# Mutating a minibinder against a HutD family protein

The target is a HutD family protein from Acetobacteraceae: MHLHHADLTISPWRNGAGRKADVVGGPGWLITFAWVDRDAEFSNFAGQDRTITLIEGEGFTLDFEDQPPLVLDTPLQPRWFDGAWPARCRLHGSPSMVLNAISDRAQWRHTVERRIPGPDDTGFAILLEAAGPDYRRLDAVSLPAPVNVPCIVIRFDPRA

The starting design is a 71-residue minibinder: MSKKLKKLIFKYMKKKLKELKYPDYEEQIRIVYAAALLLFKDATNEEEIEKFVDKYVDSYLKFREKQELFQ

Predicted complex (target, then binder):
Amino acid sequence: MHLHHADLTISPWRNGAGRKADVVGGPGWLITFAWVDRDAEFSNFAGQDRTITLIEGEGFTLDFEDQPPLVLDTPLQPRWFDGAWPARCRLHGSPSMVLNAISDRAQWRHTVERRIPGPDDTGFAILLEAAGPDYRRLDAVSLPAPVNVPCIVIRFDPRA
Amino acid sequence: MSKKLKKLIFKYMKKKLKELKYPDYEEQIRIVYAAALLLFKDATNEEEIEKFVDKYVDSYLKFREKQELFQ
């Protein structure tokens, strides 16, 4: 699999406060890009693990009812939260683009890491920079792939 | 994975999504097909492939539709 970021289908959120693009998905898991355009409440759903990575923009804070807030202001640093936590999003400034890994906790463990993929890696990679003429920044590839650049590497491993 | 096996998975995904009359079924095939090829275990016959595809697509769509209702 190799998908150019520019070829992704962008659609608005139901509340109009943002946009999303689905990258790849399977039974009980999904990788998306999302653009948070305005302050908004995030949807919540029991039994989900969510890991969010700031790709572009000044970031935002997720205010939870019963948990410490998640301050997402360090670019390219994956941050986990429980998808069941009711969350209000407060932008720090201009719109922000994030990468989401979302999975059903009962079926999957997921990992999200910023690193250069190795030849034995499996899963998916989002390129953080171009890799020659064929691989562009923010392209999505299945691993292994002939990319030797920093990526966000995502895996979904079945729970026993 | 053989080219024949990949073609059967694609054929059954297309068939399943068209039978459901799912809007934008071509985009949904794009989203799920590559991942299905990575997660597919060996199968010995076409009925096992169709069964795998049927469960895979149903489980994906159920999960995805929940995400769209909330964001």

The site consists of strands and their neighboring loops. The binder's second helix lies against target residues M1, D22 to G25, W29 and F124. Its third helix crosses the target's G25 to G28 stretch and continues toward the hydrophobic L30, F45 and I102. Its tail ends beside target W13 and S43.

Each candidate mutates the best design so far, the incumbent, and is compared with it. All structures and outcomes here are computed, not measured.

## F63H

Is F63H a help, a hindrance, or neither for binding? A predicted hindrance.

Binder F63, on the third helix, nestles among target G28, W29, L30, Q48 and I102 to D104. Histidine offers a smaller, more polar ring that may fill this space poorly, and the candidate cannot be placed reliably. Phenylalanine stays.

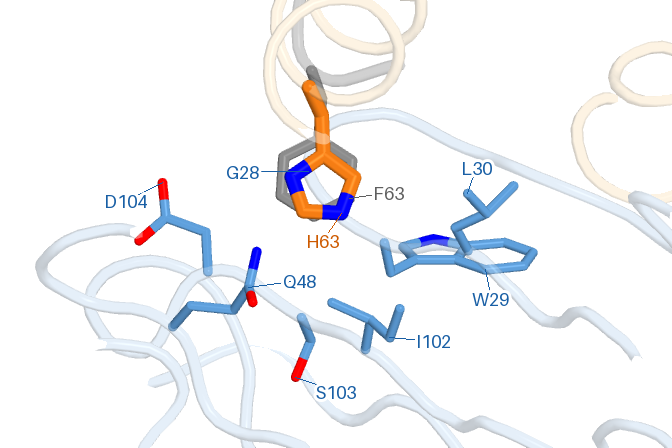
F63H near target W29, L30 and I102, with the old side chain gray, the new one orange and target residues blue. The close-ups each come from a single predicted structure, whose polar contacts are dashed; the text follows the consensus of the predictions, so the two can differ.

## F63K

Could F63K weaken the interaction? Yes, the prediction is much weaker binding.

Lysine replaces the ring beside target W29 with a flexible, charged chain, and again no dependable pose emerges. The position seems to prefer an aromatic surface, which histidine at least partly supplies. The incumbent stands.

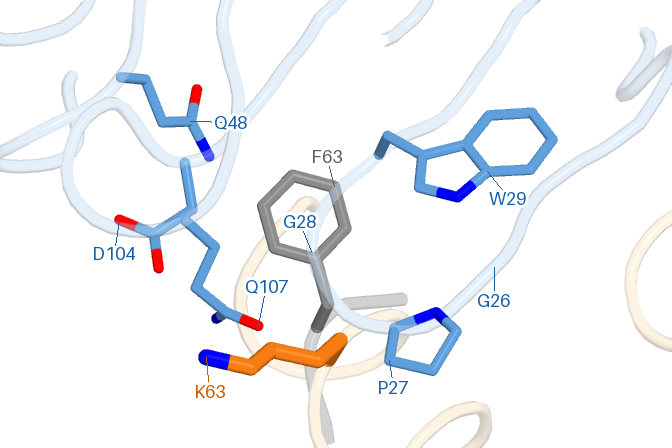
F63K with target G28, W29, Q48 and D104.

## R30H

How does R30H rate for affinity: positive, negative, or null? Negative, by prediction.

From the second helix, binder R30 touches target L3 and hydrogen-bonds to the backbone of target D22 and V23. Histidine is probably too short for those bonds, though its placement is uncertain. Arginine is retained.

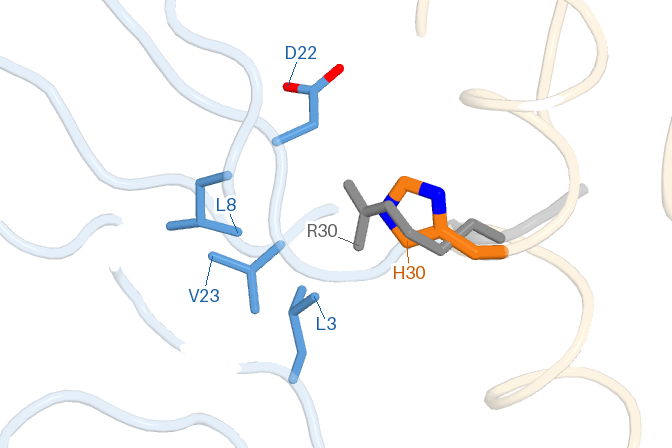
R30H beside target L3, D22 and V23.

## Q67L

What is the verdict on Q67L? It is expected to help binding.

Binder Q67 rests against target L30 and I102. Leucine keeps only the I102 contact, while binder F63 loses touch with target Q48. The benefit may come from removing a polar amide from greasy surroundings. Q67L is carried forward.

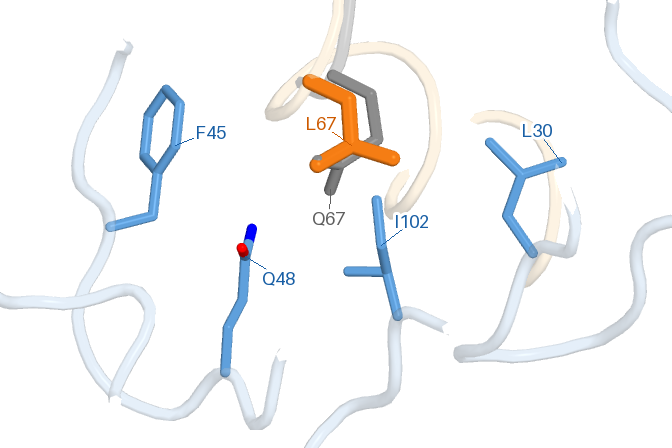
Q67L among target L30, F45, Q48 and I102.

## E27F and E68A

Could E27F with E68A weaken the interaction? Yes, modelled binding falls sharply.

Binder E27 hydrogen-bonds to target T9, which a phenylalanine side chain cannot do. Binder E68 only grazes target R14 and K20. The candidate has no trustworthy pose, and this pairing cannot show which mutation is responsible. Both are dropped.

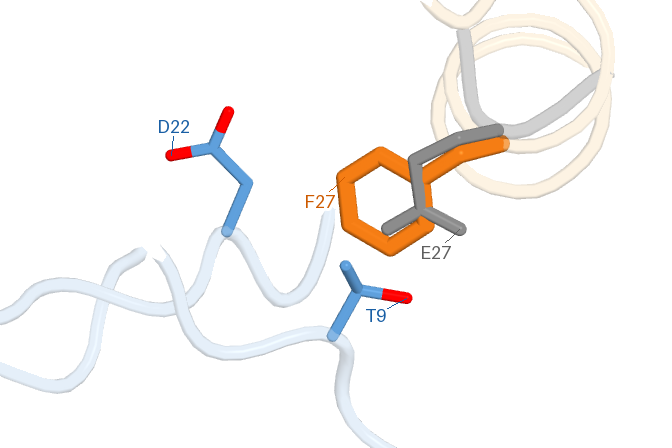
E27F near target T9 and D22.

## F63Y

Is F63Y positive, negative, or null for affinity? Null, according to the prediction.

Tyrosine stays against target G28 and W29 and adds a hydrogen bond to target Q48, but gives up the contacts with I102, S103 and D104. Gains and losses plausibly cancel, and the incumbent keeps F63.

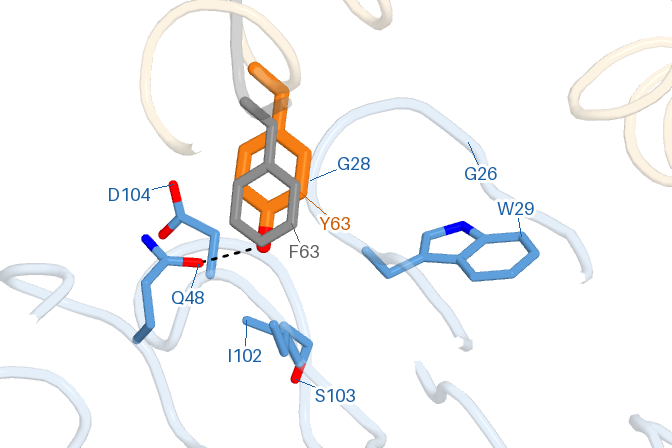
F63Y with target G28, W29, Q48 and I102.

## E68R and L69D

Do E68R and L69D together help, hinder, or neither? They are predicted to help.

Both original tail residues only brush target R14. Binder D69 now forms a salt bridge with it, plus a backbone hydrogen bond to target S43, and binder K66 pairs with target D104. Binder R68, however, puts a positive charge near the positive R14. Aspartate looks the more natural fit, but neither mutation is tested alone. Both join the incumbent.

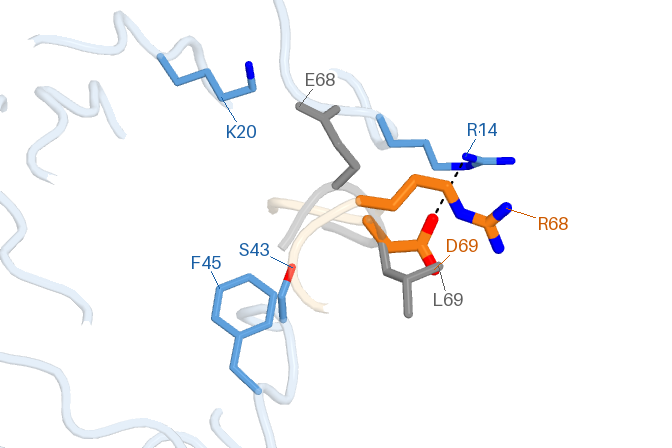
E68R and L69D near target R14, K20 and S43.

## R30N

Could R30N weaken the interaction? Yes, a large loss is expected.

The arginine's hydrogen bonds to the backbone of target D22 and V23 disappear, and asparagine finds no lasting contact. The bridge from binder K66 to target D104 goes too. Together with R30H, this suggests that polarity is of little use here without reach. R30 stays.

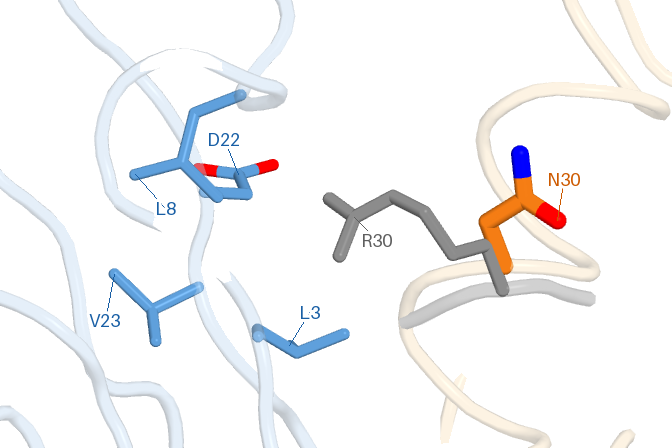
R30N beside target L3, D22 and V23.

## A34M, Y60L and L67V

How do A34M, Y60L and L67V rate together? Strongly negative for predicted affinity.

In the incumbent, A34 touches target M1, Y60 lies over target G25 to P27, and L67 meets target F45 and I102. Glycines expose flat backbone that suits a ring, so leucine may be a poor substitute. Methionine could also crowd its neighbor, or valine fall short. With no reliable pose, the cause remains open, and all three are discarded.

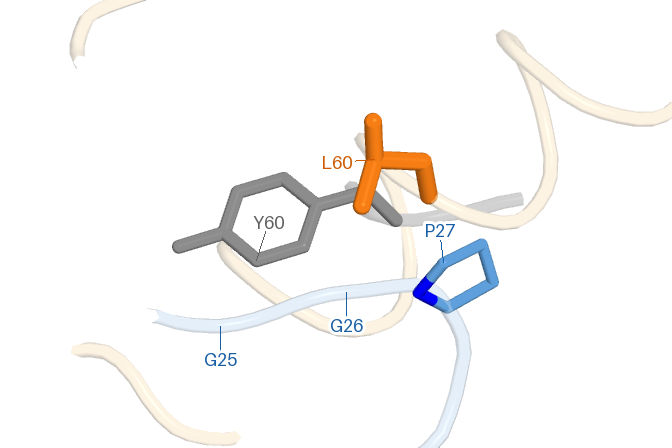
Y60L over target G25, G26 and P27.

## V32Q

Is V32Q a help, a hindrance, or neither? A help to computed binding.

Valine and glutamine alike only skim target G25. Elsewhere, binder E27 regains its hydrogen bond to target T9, while other contacts, including binder K66's bridge to target D104, are lost. The contacts do not explain the gain, but V32Q is kept.

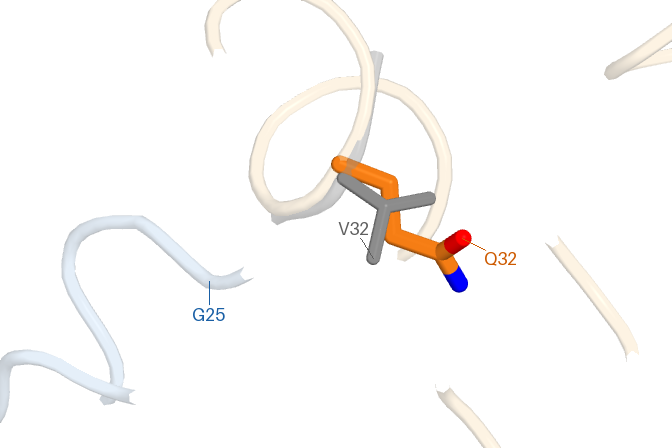
V32Q next to target G25.

## E27F

Could E27F alone weaken the interaction? Yes, it is predicted to weaken it greatly.

The glutamate's hydrogen bond to target T9 gives way to a ring contact with target M1, and the binder shifts. Despite some new contacts, binder I31 loses its backbone hydrogen bond with target G25, and binder R30 leaves target L3. A rigid, bulky ring may be awkward here, which could also account for the earlier result with E68A. The incumbent holds.

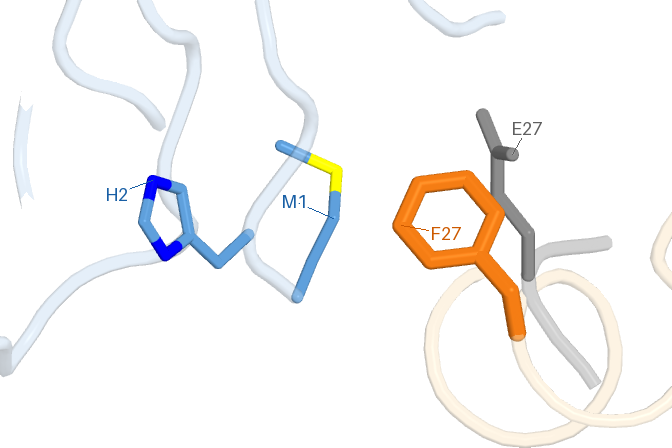
E27F near target M1 and H2, with the old binder laid onto the new pose.

## L67V and F70E

Are L67V and F70E together positive, negative, or null? Negative for modelled affinity.

Binder L67 spans target L30, F45 and I102, whereas valine reaches only I102. Binder F70 lies against target W13, N15, E41 and F42, whereas glutamate keeps just the backbone hydrogen bond to target S43. Both mutations remove hydrophobic surface, so either could contribute. Neither is kept.

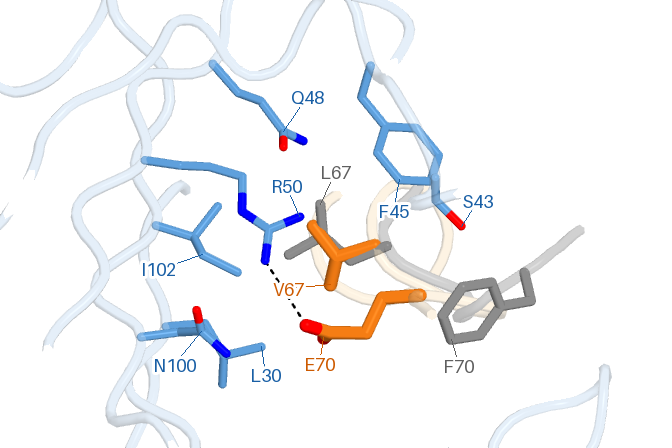
L67V and F70E near target L30, S43, F45 and I102, with the old binder laid onto the new pose.

## A35Y

What is the verdict on A35Y? A predicted help to binding.

Binder A35 touches only target W29, but tyrosine also reaches W108 and F124, probably filling space among these aromatic residues. The binder shifts, bringing its I31 to target M1 and its L38 to target P158, while its Q32 hydrogen-bonds to the backbone of target G25. Binder E27 lets go of target T9, so that bond is apparently dispensable in this pose. A35Y is carried forward.

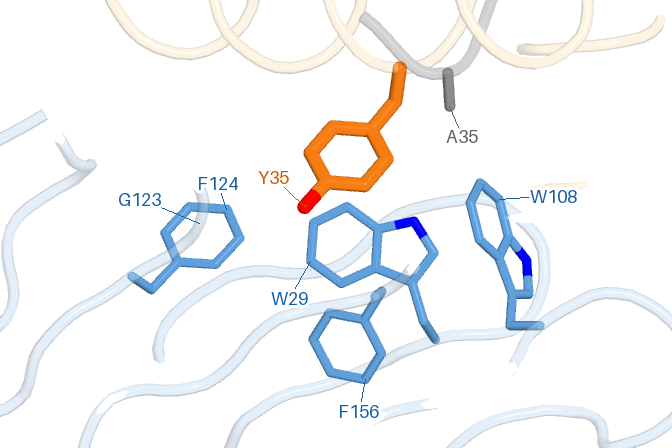
A35Y among target W29, W108 and F124, with the old binder laid onto the new pose.

## Q71N

Could Q71N weaken the interaction? Unlikely; predicted binding stays similar.

Binder Q71 already touches target W13 and hydrogen-bonds to S43. Asparagine adds contact with target F42 and hydrogen bonds to R50 and the E41 backbone. At a chain end, such bonds may simply replace bonds to water. Q71 remains.

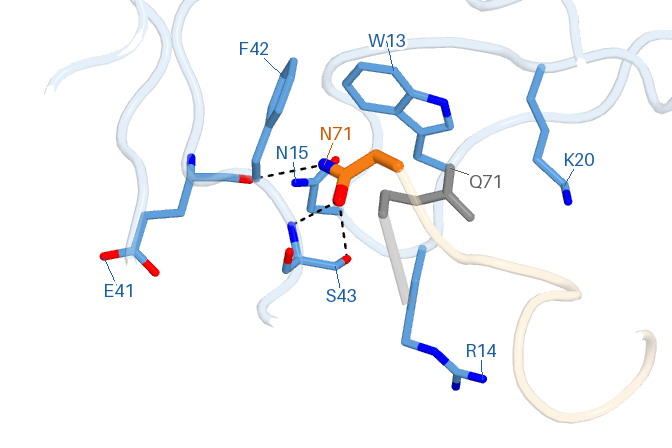
Q71N with target W13, E41, F42 and S43.

## E27M, F63Y and F70L

How do E27M, F63Y and F70L rate together? Positive for expected affinity.

Binder M27 settles against target M1, which glutamate hardly reaches. Binder Y63 keeps target G28 and W29 and hydrogen-bonds to Q48. Binder L70 meets target F45 and I102, where phenylalanine meets S43 and F45, and binder L67 also picks up I102.

Better hydrophobic matching is a plausible explanation. F63Y alone is neutral in an earlier incumbent, but nothing isolates the source of this gain. All three are adopted.

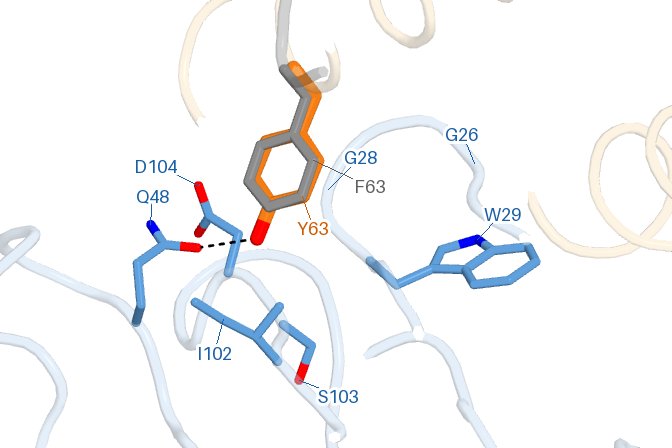
F63Y beside target G28, W29 and Q48.

## Q71N alongside M27, Y63 and L70

Does Q71N help or hinder in this setting? Neither, really, by prediction.

Binder Q71 now hydrogen-bonds to target N15, S43 and the E41 backbone. Asparagine loses the N15 bond but gains one to target R50, along with contact with F42. The exchange looks even, and the incumbent is unchanged.

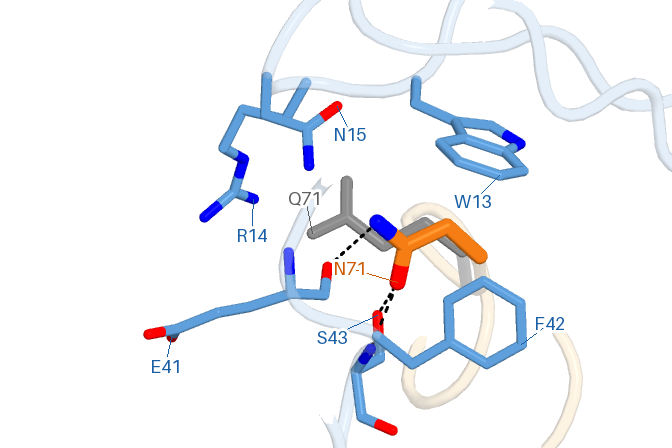
Q71N near target W13, N15, E41 and S43.

## Q71S

Could Q71S weaken the interaction? Unlikely; computed binding is about the same.

Serine gives up the bonds to target N15 and E41, yet still touches W13, bonds to S43 and reaches R50 through its own backbone. Side-chain length seems to matter little here. Glutamine stays.

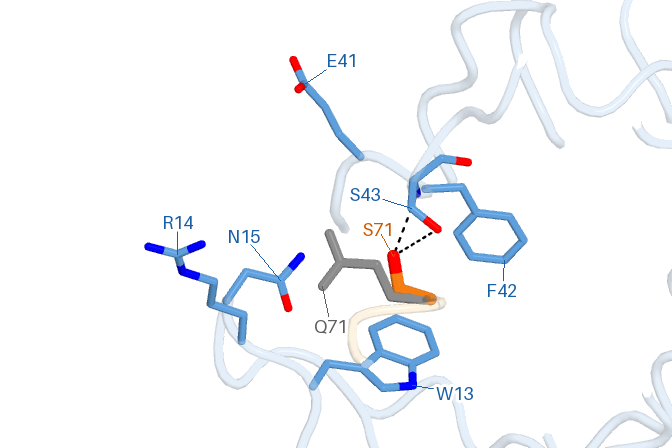
Q71S near target W13, N15, E41 and S43.

## The final design

The best design is the candidate that adds E27M, F63Y and F70L to Q67L, E68R, L69D, V32Q and A35Y. It is predicted to bind far better than the start, with a confidently modelled interface.

Its sequence is: MSKKLKKLIFKYMKKKLKELKYPDYEMQIRIQYAYALLLFKDATNEEEIEKFVDKYVDSYLKYREKLRDLQ

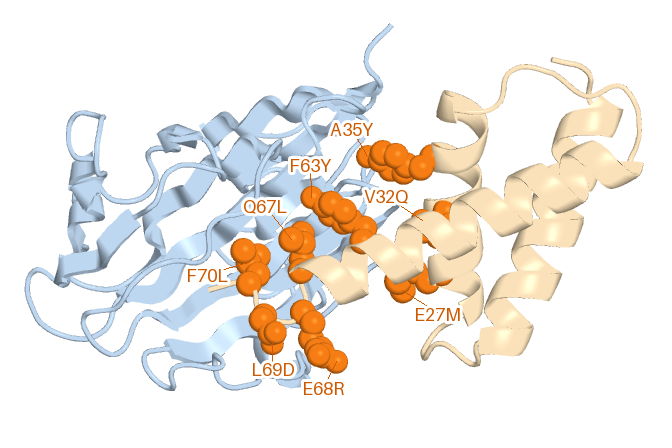
The final complex, with the target pale blue, the binder pale orange and side chains that differ from the start as orange spheres.

## What this target wants

On the binder's second helix, the predictions favor tyrosine at 35, set among target W29, W108 and F124. Hydrophobic binder residues M27, I31, L38 and L39 extend that surface, and Q32 bonds to the target's G25 backbone.

On the third helix, they favor phenylalanine or tyrosine at 63, against target G28 and W29, while binder Y56 and Y60 cover the adjoining glycine and proline stretch. Leucines at 67 and 70 suit target F45 and I102, and aspartate at 69 complements target R14, although L70 and D69 each arrive with other mutations. Binder position 71 accepts glutamine, asparagine or serine about equally.

The predictions argue against histidine or lysine at binder position 63 and phenylalanine at 27. They also disfavor shortening binder R30 in the earlier pose, though it is not among the final contacts. Both combinations containing L67V fare worse, which suggests caution about trimming hydrophobic side chains from the third helix and tail.